Q: What surface of the target does this binder cover?

A: A mostly helical face of the Flp pilus assembly protein TadD, a TPR-repeat protein from Gloeobacter kilaueensis. The structures and effects discussed here are a structural model's predictions, plausible but not verified by measurement.

Q: The target sequence is: MALGELAVLRQRQENFDAAGKHLTDALEYQQTILGPEHPSTLATLSNLITLQLEAGETSAAIQNFEAVLRAKERLLGPDHPDVALLVNNLGEAYLQQGELNTSENLLMRALDITVRQLGPEHPRVGIVLNNLAQIWQLKGNRGEALSLLERAVSILEYALGPEHPEVKRVLDNLAHIQQDVIQSKDTGADRARAPRPEANTPGSTDT

The starting minibinder, of 67 residues, is: LDFYPGIGGSPEEQVRNQAEALLELIKALGPEKKDEAVEMFEDFAKYFDQEELIDEFKEELEEALSQ

The first step combines L1I, A21Y and E36D. Binder L1 has no steady contact, A21 in helix 1 rests on target S40, and E36 in helix 2 grazes target Y29. Are these mutations expected to increase affinity?

A: No; a large decrease is expected, and the start remains the running best. No reliable pose emerges. Tyrosine may be too bulky at position 21, though its effect is not isolated.

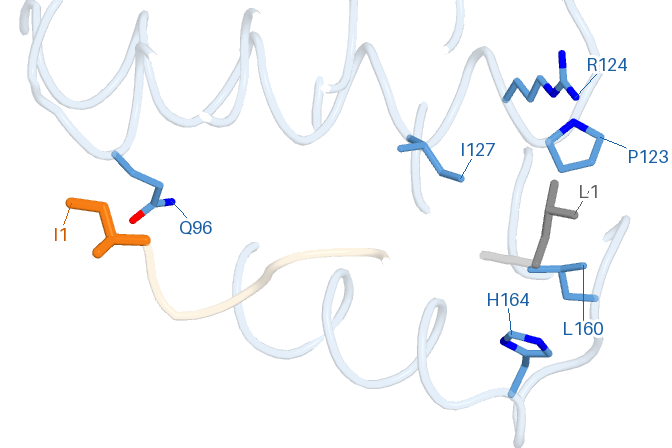
L1I near target P123, I127 and L160, with the old side chain gray, the new one orange and target residues blue. Here and below, any dashes link polar atoms that lie close in one sampled model; only those that persist from model to model count as bonds in the text.

Q: Binder D43, in helix 2, touches target A18 and hydrogen-bonds to target H22. Is D43S harmful or helpful to the complex?

A: Helpful, by prediction, and it joins the running best. Serine keeps both the A18 contact and the hydrogen bond, suggesting that a small, neutral hydroxyl suffices here.

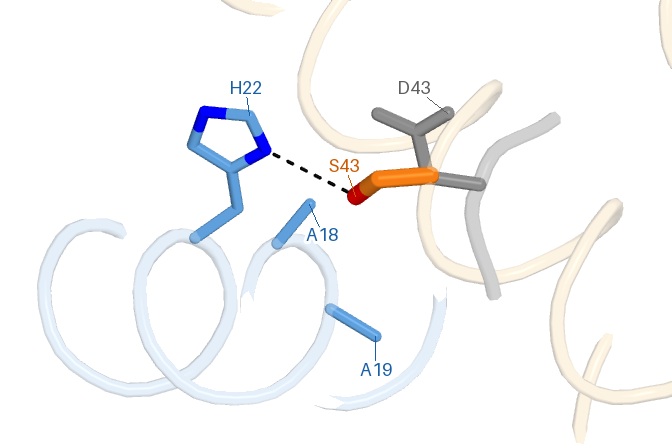
D43S beside target A18, A19 and H22.

Q: Binder E24, in helix 1, lies against target H38 and S40. Is E24K a gain-of-affinity mutation?

A: No, it sharply reduces predicted affinity and is dropped. Lysine only brushes S40, and the pose shifts, bringing binder Y4 onto target I127. The charge reversal may unsettle this polar patch.

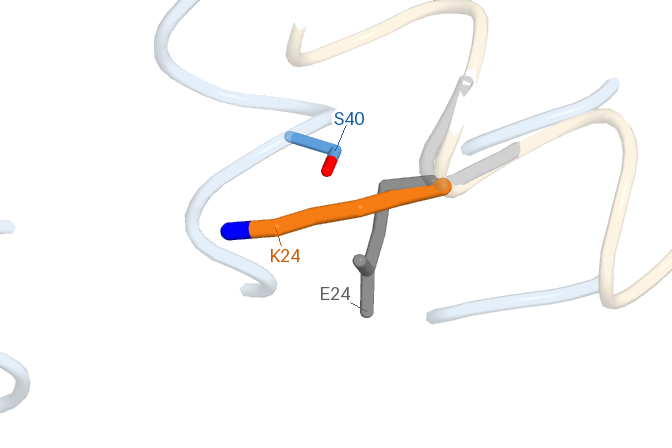
E24K beside target S40.

Q: Binder K34 and A37, in helix 2, make no steady target contact. Is the K34I, A37I variant a weaker or stronger partner?

A: Stronger, the model suggests, and both mutations are kept. Neither isoleucine engages the target, so contacts do not explain the gain.

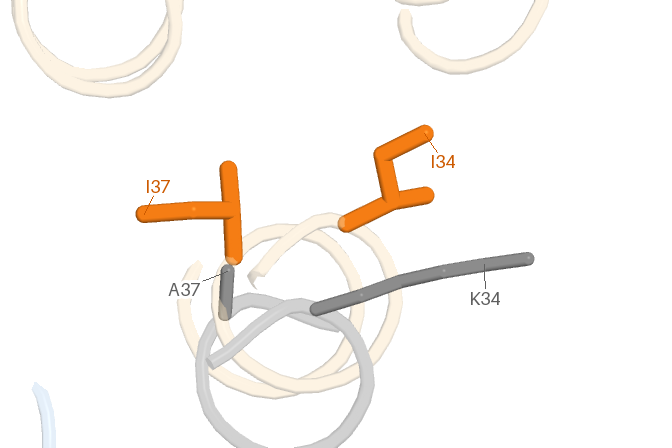
K34I and A37I, with no target residue close enough to draw.

Q: In helix 1, A21 meets target S40 and L25 meets target Y29 and Q30. What verdict would you give A21V with L25F?

A: Unfavourable; predicted binding goes far down, and the pair is discarded. The binder cannot be placed with confidence. Both side chains grow, so crowding is plausible.

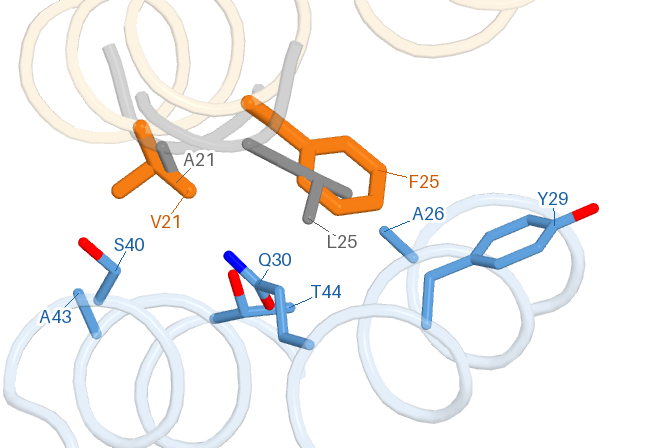
L25F and A21V near target Y29, Q30 and S40.

Q: Binder L1 has no steady partner, while E39 in helix 2 leans on target H22. True or false: compared with the running best, L1I with E39D changes binding very little.

A: True, as modelled, so the running best stands. I1 also finds no partner, the shorter D39 only skims H22, and binder I7 leaves target S46, all apparently at little net cost.

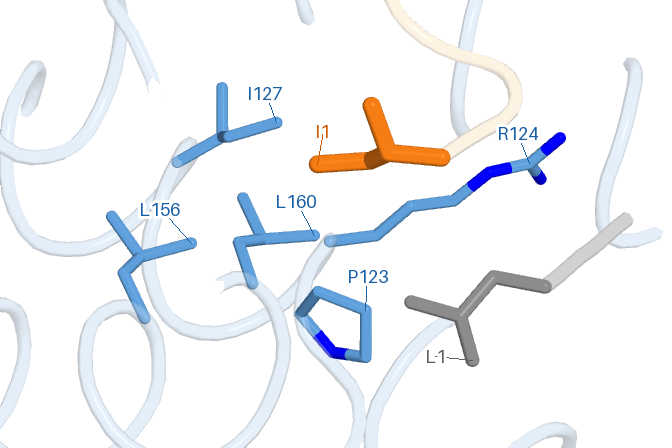
L1I near target P123, I127 and L160.

Q: Binder L25 touches target Y29 and Q30, L29 touches target Y29 and I33, and E36 hydrogen-bonds to that same tyrosine. Are L25I, L29I and E36K together expected to increase affinity?

A: No; a steep decrease is expected, and none is kept. I25 adds target L34, but I29 loses Y29, and K36 gives up the hydrogen bond. A looser hold on the tyrosine may be responsible.

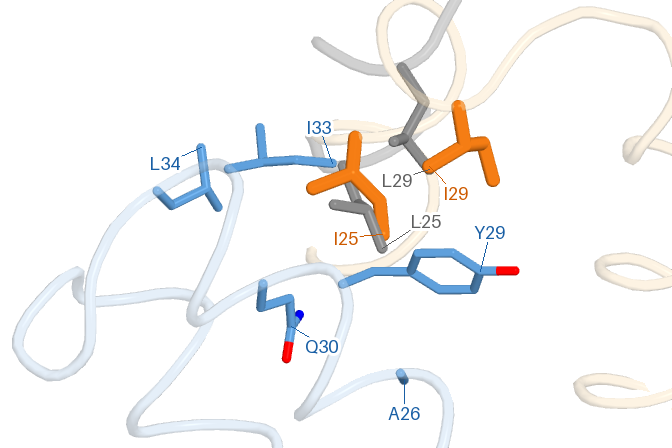
L25I and L29I beside target Y29, Q30, I33 and L34.

Q: Binder Q18, in helix 1, touches target L23 and hydrogen-bonds to target T44 and N47. In helix 2, S43 meets target A18 and H22, and Y47 covers target N15, F16, A19 and L51. Is combining Q18F, S43D and Y47F harmful or helpful?

A: Very harmful in the prediction, so the running best stays. F18 touches target L23 and A26 but cannot form glutamine's hydrogen bonds. D43 loses A18, and F47 keeps only F16 and A19. Any of these losses could contribute.

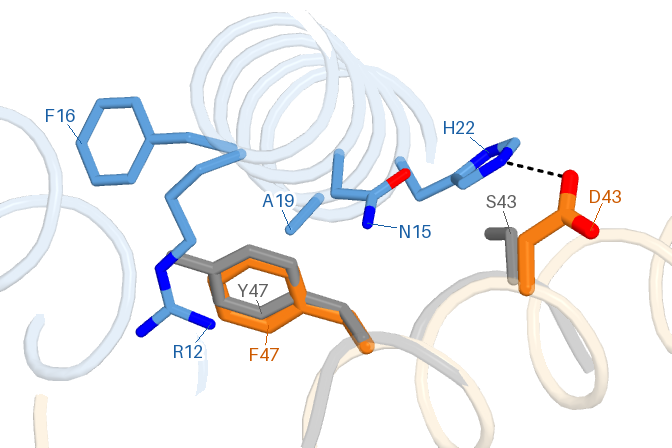
Y47F and S43D near target N15, F16, A19 and H22.

Q: Binder F3, in the opening loop, touches target I127, while A21 and E39 sit on target S40 and H22, respectively. Do F3M, A21M and E39L bring a gain of affinity?

A: No, computed affinity falls greatly, and they are dropped. M3 loses its contact, L39 scarcely reaches H22, and M21 extends to target A43. Binder Q14 loses hydrogen bonds to target N47 and T50, and Q18 its bond to target T44, perhaps because methionine wedges helix 1 away.

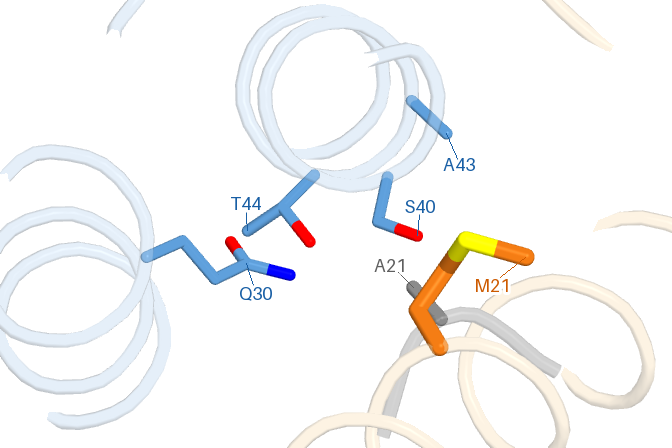
A21M among target Q30, S40, A43 and T44.

Q: Binder L25 nestles against target Y29 and Q30. Is the L25P variant a weaker or stronger partner?

A: Much weaker, it appears from the model, and it is set aside. Proline trades those contacts for target L34, and binder Q14 no longer packs against target T50. Lacking a backbone NH, proline probably also distorts helix 1.

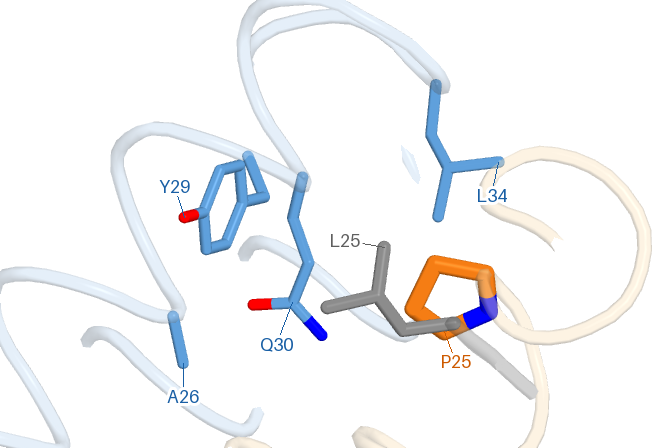
L25P near target Y29, Q30 and L34.

Q: Binder F48, in helix 2, contacts target T50 and L51. Q50 in the next loop and A64 in helix 3 have no steady partners. What verdict would you give F48Q, Q50L and A64V?

A: Favourable; predicted binding goes up, and all three enter the running best. None of the new residues holds a target contact, while binder Q14 gains packing against target N47 and loses its hydrogen bond to T50. The contacts leave this improvement unexplained.

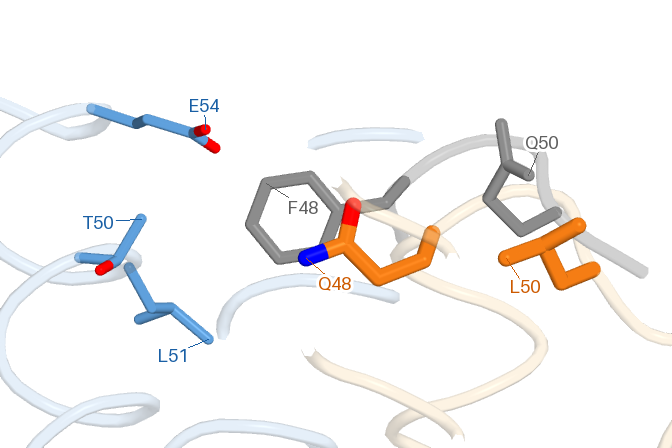
F48Q and Q50L near target T50, L51 and E54.

Q: Binder L25 and L29 together cover target Y29, Q30 and I33. True or false: L25D with L29M changes binding very little.

A: False; modelled binding deteriorates severely, and neither is kept. There is no trustworthy pose to inspect, but burying a charge in place of L25 is likely costly.

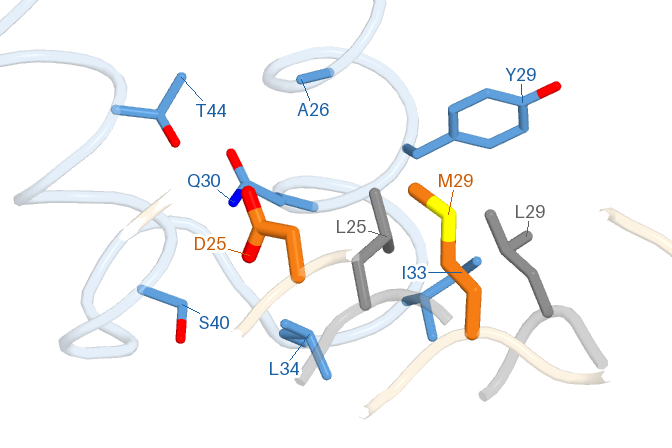
L25D and L29M near target Y29, Q30 and I33.

Q: Binder M40, in helix 2, spans target H22, D25, A26 and Y29. Is M40D expected to increase affinity?

A: No; a large decrease is expected, so methionine stays. Aspartate packs only against H22 and puts a negative charge near target D25, while binder S43 loses its hydrogen bond. Lost packing and repulsion probably combine.

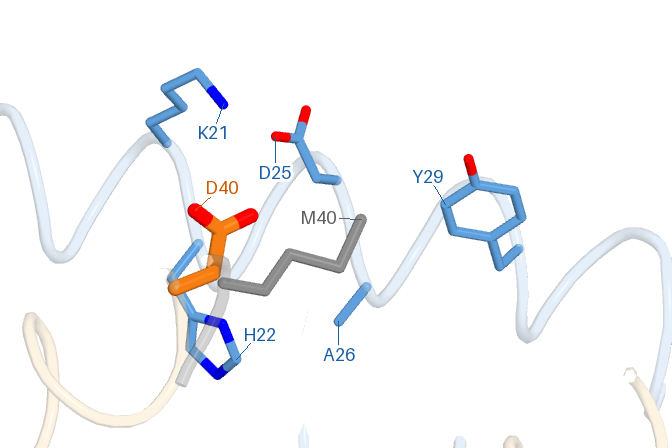
M40D beside target H22, D25, A26 and Y29.

Q: Binder F3 now lies on target I127, E166 and R169, and E39 on target H22. Is F3E with E39Q harmful or helpful?

A: Neither; the prediction is roughly neutral, and the running best is unchanged. Q39 keeps H22, while E3 has no lasting contact, suggesting that the ring at position 3 contributes little.

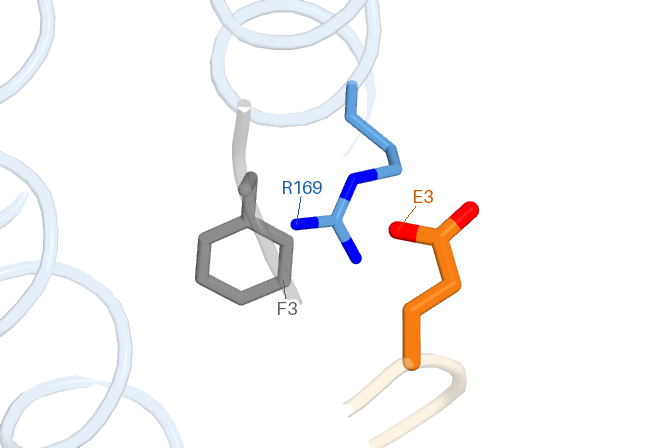
F3E near target R169.

Q: Binder I7, in the opening loop, sits among target S46, I49, F65 and L86. L29 touches target Y29 and I33, and S43 target A18 and H22. Do I7G, L29Q and S43D bring a gain of affinity?

A: No, they reduce predicted affinity and are not kept. G7 makes only glancing contacts, and Q29 loses Y29. Reduced hydrophobic packing may be the cause, although D43, which keeps its contacts, also undoes an earlier gain.

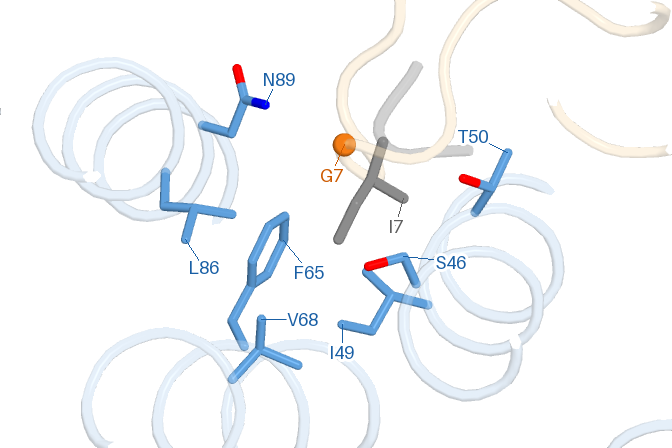
I7G among target S46, I49, F65 and L86.

Q: Binder S43 hydrogen-bonds to target H22, while Y47 covers target N15, F16, A19 and L51 and hydrogen-bonds to target E54. Is the S43A, Y47R variant a weaker or stronger partner?

A: Far weaker, by prediction, and it is discarded. No dependable pose is found. Alanine lacks serine's hydroxyl, and arginine may suit the tyrosine's largely nonpolar site poorly.

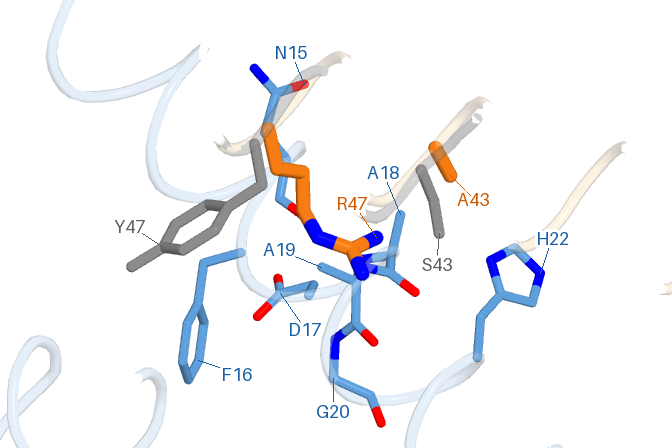
Y47R and S43A near target N15, F16, A19 and H22.

Q: Which design is best overall?

A: The one carrying K34I, A37I, D43S, F48Q, Q50L and A64V. It is predicted to bind far better than the start, with a confidently modelled interface.

Its sequence is: LDFYPGIGGSPEEQVRNQAEALLELIKALGPEKIDEIVEMFESFAKYQDLEELIDEFKEELEEVLSQ

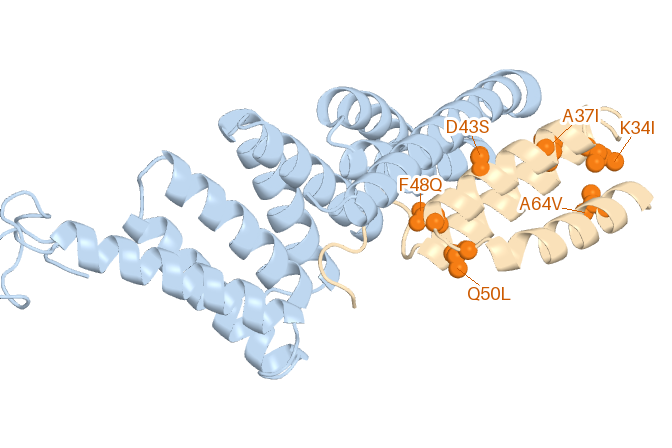
The final complex, with the target pale blue, the binder pale orange and side chains that differ from the start as orange spheres.

Q: What does this target want from a binder?

A: The predictions favor hydrophobic side chains around target Y29: leucines at binder positions 25 and 29 and methionine at 40, with L25 and M40 supported by single mutations. They also prefer serine to aspartate at 43, beside target H22, and glutamate to lysine at 24.

Combined mutations suggest, less firmly, keeping a small alanine at 21, a hydrogen-bonding glutamine at 18, tyrosine at 47 and isoleucine at 7. Binder Q14 and F44 also line the interface but are never varied. Positions 3 and 39 seem more tolerant, and residues away from the interface, such as I34 and I37, can help together.

The predictions argue against bulk at 21, proline or probably a charge at 25, and an acid at 40 facing target D25.